A nanobody against an antibiotic biosynthesis monooxygenase

The target was an antibiotic biosynthesis monooxygenase from Aliiruegeria.

Target sequence: MKPPVYSLVDFKVRTEKLGYARRRMRKAEQFARSKPGVLQFHFLQDHADPTVFTGYGIFASNDDLDSYRSSMQEMSENDSEFNDMLDPKLPMSVRVLDRI

Starting nanobody, numbered sequentially along the chain: QVQLVESGGGLVQVGGSLRLSCVVSGSIFLFGNVGWYRQAPGKRREMVADIKVNGRANYAGSVKGRFTISRDNAKKTSYLQMNNVKPEDTGVYYCRLGFGRTYWGQGTQVTVSS

This is the structural model for those sequences.
């Protein structure tokens, strides 16, 4: 059995899209938590800059992380505004981490 | 500002091999399906191969068994290994990334000579 995998995804939401983004992310969070192999998932808002967010996830394996990402890709095809809310001033960044 | 940069094209003899690369400038790569398309003179752009986020690959019938698509998440790069190339493989090869929107590279020329 593979050790758990941690993922941090940082991104910025355009100010005019904040209302939509917060509602959408709460929905996406519930969707993520319903998937097999997603041990924990939260969308978090930066304390100092309300336009900056982190997707924090713990996955049972790298395969489960990949499956989660595939689900997000499929969701993006069904909701073009989801991708349009992203602010390119802070490009999406991803860190995949192992627990010490 | 997602950029896709293809490389590795050039002149290759019939029956030879060539490896194309598509480097994506951003972590959005990790959430996107990657496709390789080609366009020969006078023809429509056609799908050659694609690879999903989860690594599942699909191929056009004309290249199945000869071409292999792969992705390297650490390098944010997709590869198209072209083996046993034929004259009909000549064309401009384009990389496509799909996440919400479609992003295209500039293309790289592959010319198969006898």
């Amino acid at each position: 059995m593979k050790p758990p995998v941690y993922s941090l995804v940082d991104f910025k939401v355009r100010t005019e899209k904040l209302g939509y983004a917060r509602r959408r992310m709460r929905k996406a969070e519930q969707f993520a938590r319903s998937k097999p192999g997603v041990l924990q998932f939260h969308f978090l808002q930066d304390h100092a800059d309300p336009t900056v967010f982190t997707g924090y996830g713990i996955f049972a394996s790298n395969d489960d992380l990949d499956s989660y990402r595939s689900s997000m890709q499929e969701m993006s095809e069904n909701d073009s505004e989801f991708n349009d809310m992203l602010d390119p001033k802070l490009p999406m960044s991803v860190r995949v981490l192992d627990r010490i | 500002q997602v950029q896709l940069v293809e490389s590795g094209g050039g002149l290759v003899q019939v029956g030879g091999s060539l490896r194309l690369s598509c480097v994506v400038s951003g972590s959005i790569f990790l959430f996107g399906n990657v496709g390789w398309y080609r366009q020969a003179p006078g023809k429509r752009r056609e799908m050659v191969a694609d690879i999903k986020v989860n690594g599942r690959a699909n191929y056009a019938g004309s290249v199945k068994g000869r071409f292999t698509i792969s992705r390297d998440n650490a390098k944010k790069t997709s590869y198209l290994q072209m083996n046993n190339v034929k004259p009909e493989d000549t064309g401009v090869y384009y990389c496509r990334l799909g996440f919400g929107r479609t992003y295209w590279g500039q293309g790289t020329q592959v010319t198969v000579s006898s």

All structures and effects described here were computed, and none was confirmed by experiment.

The first mutant was L30->F/F99->Y. In the starting nanobody, which served as the baseline, L30 in CDR1 lay against target R69 and V94, and F99 in CDR3 against target Q73, S76 and F82. Predicted binding was weaker. No reliable pose emerged; either larger side chain may have crowded its site.

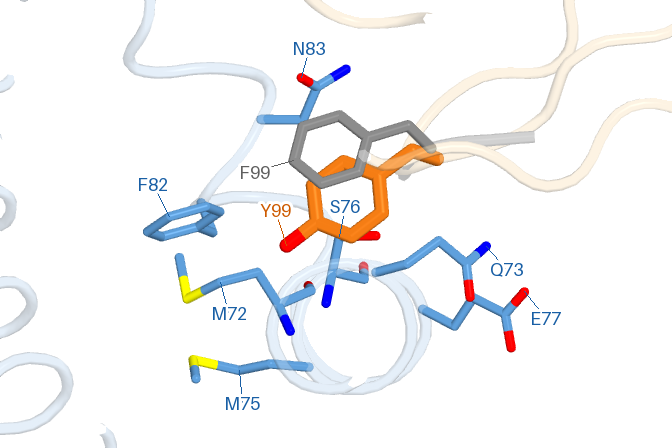
F99->Y overlaid on the baseline pose near target Q73, S76 and F82, with the old side chain gray, the new one orange and target residues blue. Dashes in these pictures mark polar contacts in a single prediction; a bond that most other predictions lack is treated as absent in the text.

G32->S/V53->A altered a CDR1 glycine that grazed target Q73 and a CDR2 valine that rested on target R69, S70 and Q73. The calculation disfavored the pair. The binder could not be placed with confidence, leaving the responsible substitution unclear.

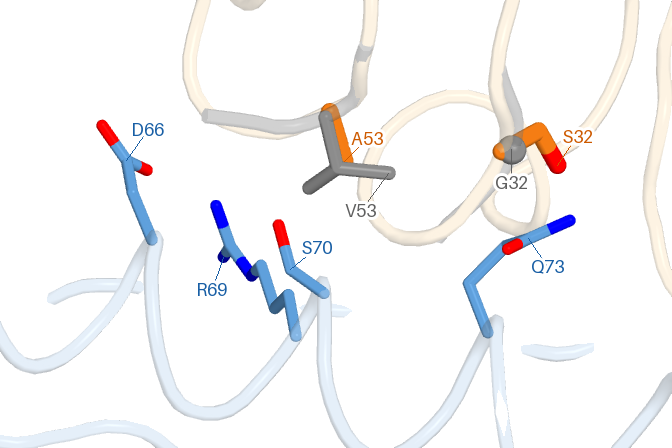
V53->A and G32->S overlaid on the baseline pose, with target D66, R69, S70 and Q73.

L30->N/F31->E made two CDR1 residues polar. Both had touched target R69, with the leucine also reaching target V94 and the phenylalanine target V9 and M92. The change was predicted to destabilize the complex. Its geometry was uncertain, but an amide and a carboxylate probably suited this largely nonpolar patch poorly.

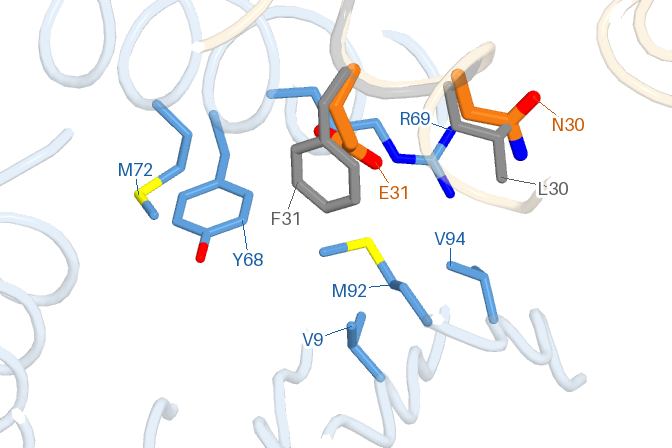
F31->E and L30->N superimposed on the baseline pose, with target V9, R69, M92 and V94.

L30->F/F99->L exchanged the side chain types that met target R69 and V94 in CDR1 and target Q73, S76 and F82 in CDR3. This was predicted to be deleterious. There was no dependable pose, although the result suggested that shape mattered as well as hydrophobicity at one or both sites.

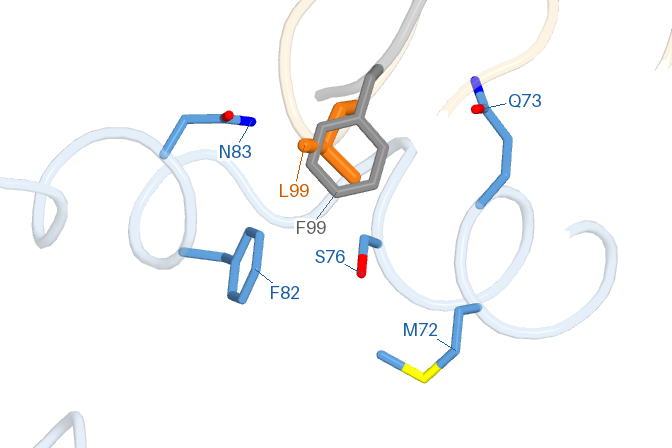
F99->L beside target M72, Q73, S76, F82 and N83.

In S27->N/R101->N, asparagines replaced a CDR1 serine lying along target M92, S93 and V94 and a CDR3 arginine that only brushed target N83. Predicted binding weakened. With the binder's placement unresolved, contacts offered no explanation.

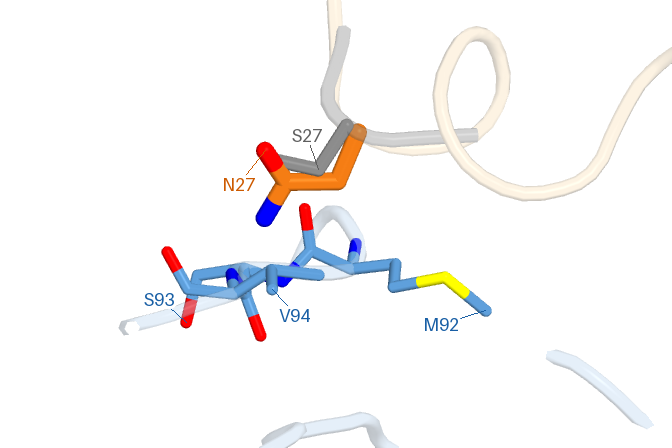
S27->N overlaid on the baseline pose near target M92, S93 and V94.

V53->A/R101->N shortened the valine on target R69, S70 and Q73 and again replaced the arginine near target N83. The combination was predicted to be beneficial and became the baseline. Binder A53 kept contact with target R69, while binder N101 hydrogen-bonded through its backbone to target N83 and also bonded to the backbone of target D84. Binder N54 now touched target D66, so the smaller alanine may have let CDR2 settle closer, though this mutant could not separate the two effects.

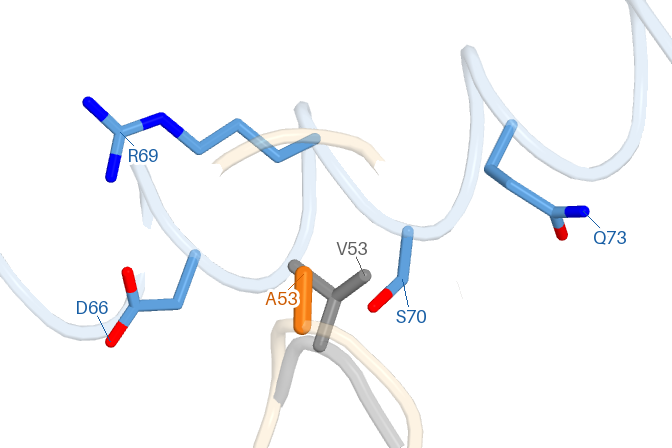
V53->A with target D66, R69, S70 and Q73.

L30->V/N101->S trimmed the leucine against target R69 and V94 and the new asparagine bonded to target N83 and D84. Predicted binding was much weaker. No trustworthy pose was found; one or both shorter side chains may have failed to reach their partners.

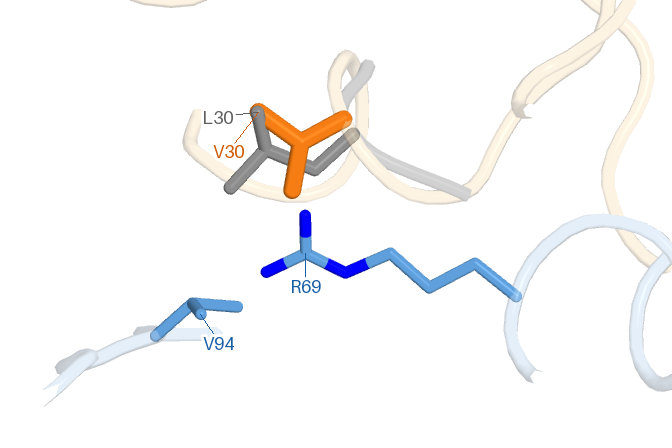
L30->V superimposed on the baseline pose beside target R69 and V94.

The single substitution I28->A changed a CDR1 residue in only glancing contact with target L86 and M92. It was predicted to be very harmful, and the binding geometry became uncertain. Such faint contacts did not explain the loss; the isoleucine may instead have supported the shape of CDR1.

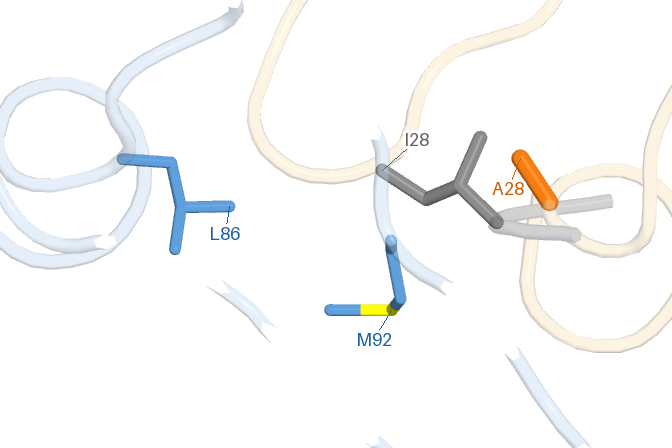
I28->A near target L86 and M92.

G32->E/A53->N enlarged two small binder residues, the glycine skimming target Q73 and the alanine on target R69. The calculation strongly disfavored this mutant and gave it no clear pose. There was plausibly too little room for a larger polar group at one or both positions.

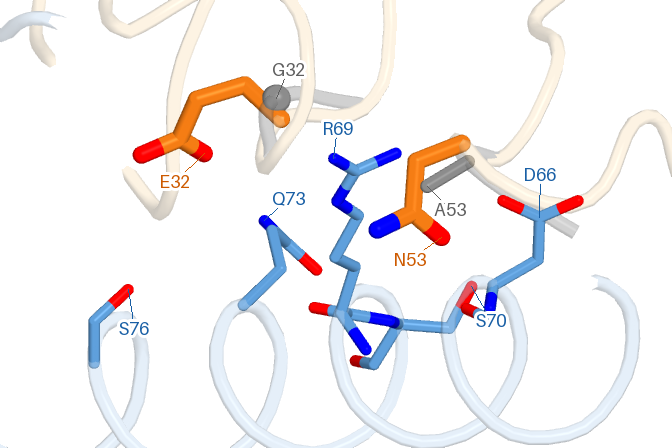
A53->N and G32->E overlaid on the baseline pose, with target D66, R69, S70, Q73 and S76.

I28->M/N33->I changed the isoleucine at the fringe of target L86 and M92 and a CDR1 asparagine resting on target Q73. It was predicted to destabilize the complex greatly. New contacts could not be assigned, but losing either the branched shape of binder I28 or the amide of binder N33 could have been costly.

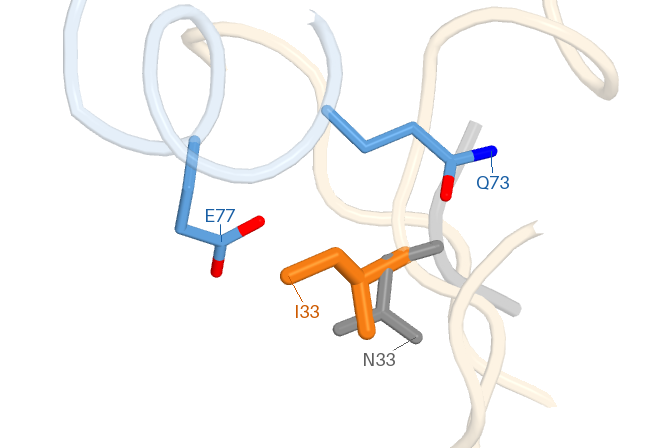
N33->I beside target Q73 and E77.

G32->A/G55->R replaced two binder glycines, one just within reach of target Q73 and the other, in CDR2, without a steady partner. Predicted binding was much stronger, and both substitutions entered the baseline. Binder A32 still only grazed target Q73, whereas binder R55 formed salt bridges with target D63 and D66, and binder N54 lost its contact with the latter. Charge pairing with this acidic patch was the likeliest explanation, although the alanine might have steadied CDR1, and neither substitution was tested alone.

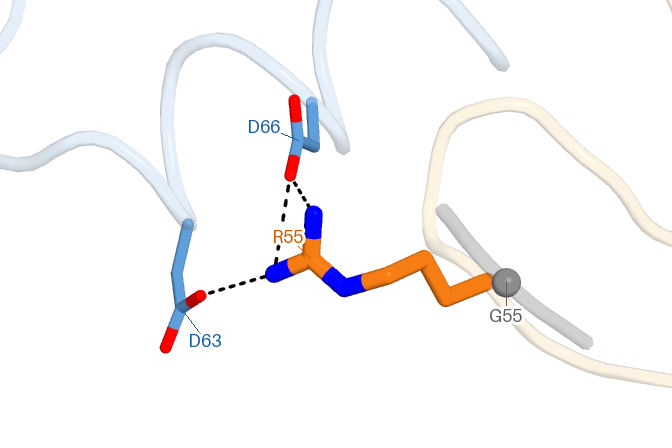
G55->R with target D63 and D66.

F99->S removed the CDR3 ring that now sat among target M72, Q73, S76 and F82. This was predicted to be highly deleterious. The pose shifted, the serine hydrogen-bonded to target D66, and CDR1 lost contacts with target Y68, Q73 and S93. The ring thus appeared to anchor the binder's overall position.

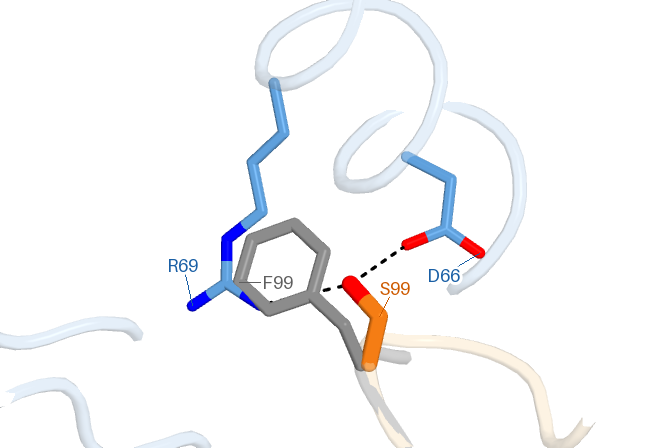
F99->S with the baseline binder overlaid on the new pose, near target D66 and R69.

N33->Y replaced the binder asparagine that both touched and hydrogen-bonded to target Q73. The calculation heavily disfavored it. Tyrosine kept the contact without the hydrogen bond, and the backbone of binder G100 lost its bond to target S76. The bulky ring probably disturbed neighboring CDR3 while giving up a well-matched pairing of amides.

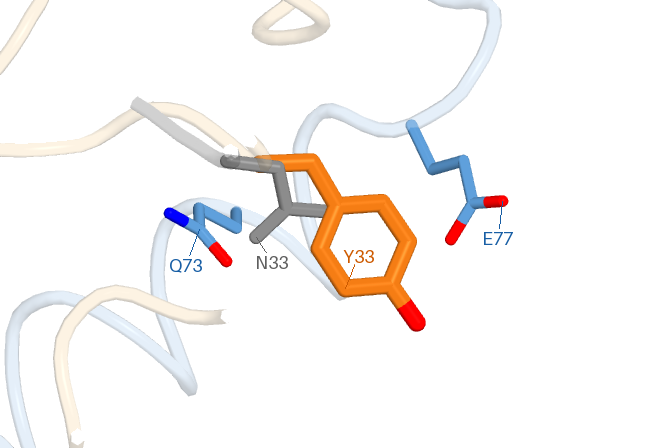
N33->Y next to target Q73 and E77.

A53->V/N101->R restored two starting residues. The alanine had been touching target R69 and S70, with a backbone hydrogen bond to the latter, and the asparagine had been touching and bonding to target N83. Predicted binding was far weaker. Binder R101 formed a salt bridge with target D84 and binder V53 reached target Q73, but the backbone bonds from binder positions 53 and 54 to target S70 disappeared, as did the contact of binder F31 with target Y68. Valine may have propped CDR2 away from the helix.

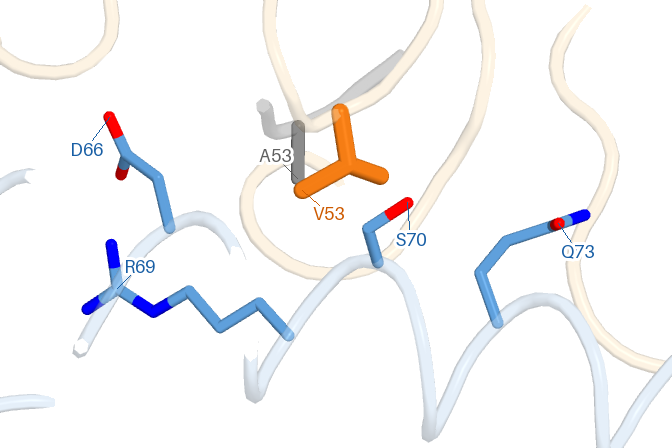
A53->V among target D66, R69, S70 and Q73.

N101->R was next made alone, replacing the asparagine on target N83. It was predicted to stabilize the complex and was carried forward. The arginine retained those contacts and added a salt bridge to target D84 and a hydrogen bond to the backbone of target S80, probably thanks to its length and charge. Binder S27, F99 and G100 gained hydrogen bonds to target M92, N83 and N78, respectively, although CDR1 lost some packing. Because this mutant differed from the preceding one only at binder position 53, the earlier loss could be traced to valine.

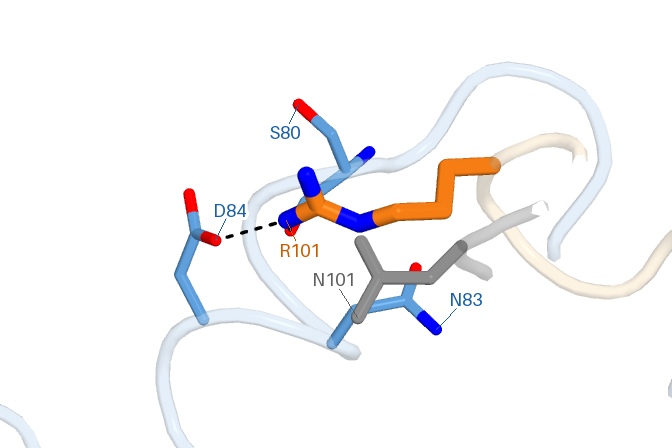
N101->R with target S80, N83 and D84.

S27->D/R101->M changed the serine that touched target M92 and V94 and bonded to the former's backbone, along with the arginine engaging target S80, N83 and D84. The pair was predicted to be neutral, and the baseline was retained. Binder M101 merely lay against target N83, and binder N33 lost its bond to target Q73. However, binder D27 bonded to the backbone of target V94, and binder F31 gained contacts with target V9, M72 and M92, so gains may have offset losses.

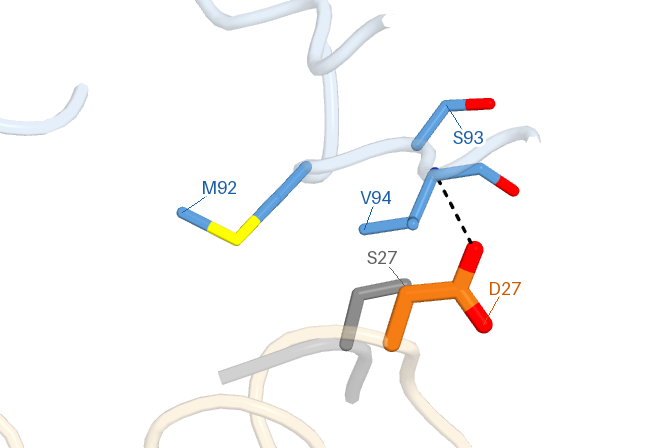
S27->D alongside target M92, S93 and V94.

F31->S/Y103->G removed a CDR1 ring lying on target Y68 and R69 and a CDR3 tyrosine hydrogen-bonded to target N83. The mutant was predicted to be severely harmful. It had no reliable pose, plausibly because both loops lost an aromatic support at once.

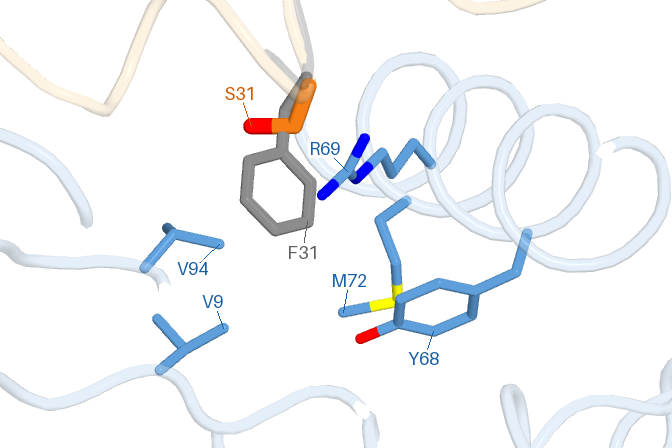
F31->S overlaid on the baseline pose, with target V9, Y68, R69, M72 and V94.

A53->V/R101->G altered the alanine against target R69 and S70 and the arginine spanning target S80, N83 and D84. It was strongly disfavored by the calculation. The glycine scarcely reached target N83, and backbone bonds from binder N54 to target S70 and from binder G100 to target N78 were lost. The valine again touched target Q73 and CDR1 gained packing, but this apparently could not replace the polar contacts.

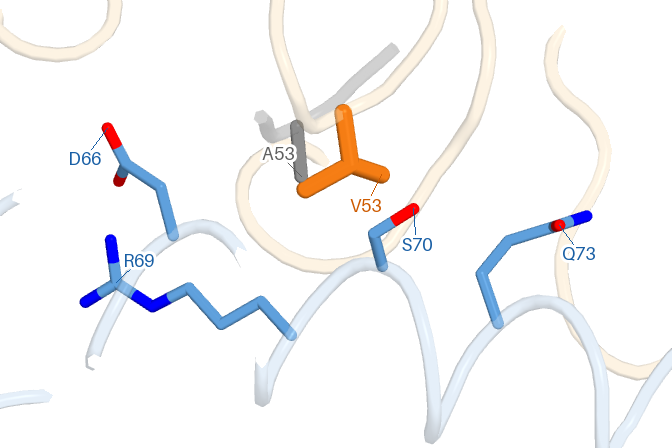
A53->V facing target D66, R69, S70 and Q73.

S27->M/R101->E replaced the serine on target M92 and V94 and reversed the charge paired with target D84. Predicted binding was weaker. Binder M27 kept the packing without the hydrogen bond, binder E101 held on to target N83 without the salt bridge, and binder N33 lost its bond to target Q73. Repulsion from target D84 may have contributed, though the two substitutions were not separated.

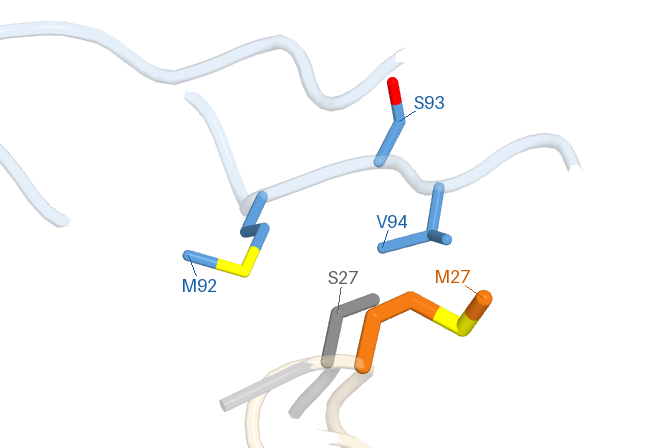
S27->M beside target M92, S93 and V94.

The best design overall carried G32->A/V53->A/G55->R, with binder position 101 back at its original arginine. Its interface was confidently modelled, and its predicted binding was much stronger than that of the starting nanobody.

Final sequence: QVQLVESGGGLVQVGGSLRLSCVVSGSIFLFANVGWYRQAPGKRREMVADIKANRRANYAGSVKGRFTISRDNAKKTSYLQMNNVKPEDTGVYYCRLGFGRTYWGQGTQVTVSS

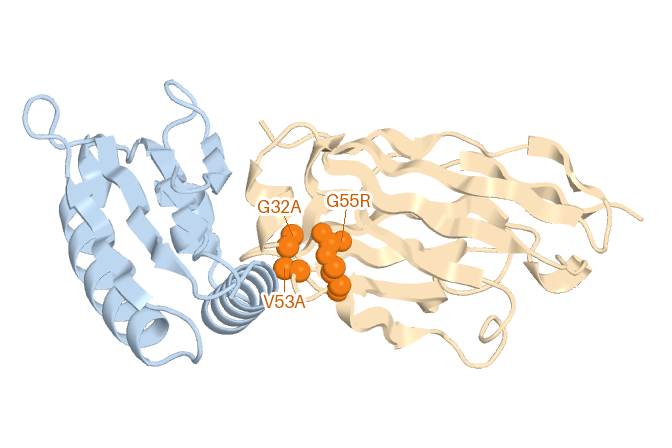
The final complex, with the target pale blue, the binder pale orange and the side chains that differ from the start as orange spheres.

Against this target, the predictions favored a hydrophobic anchor surrounded by closely fitted polar contacts. Binder F99 supplied the anchor among target M72, Q73, S76 and F82, and the compact amide of binder N33 paired with target Q73. Binder L30 and F31 covered target Y68, R69 and V94, and every mutant that changed either was disfavored, though each carried a second substitution. Isoleucine was preferred at binder position 28 despite its slight contact.

In CDR2, the calculations favored alanine at position 53, which seemed to let the backbone reach target S70, and arginine at 55 facing target D66, introduced together with alanine at binder position 32. In CDR3, arginine at 101 suited target D84, although methionine there was predicted to be harmless alongside aspartate at binder position 27. The clearest binder choices to avoid were serine at 99, tyrosine at 33, valine at 53 and alanine at 28.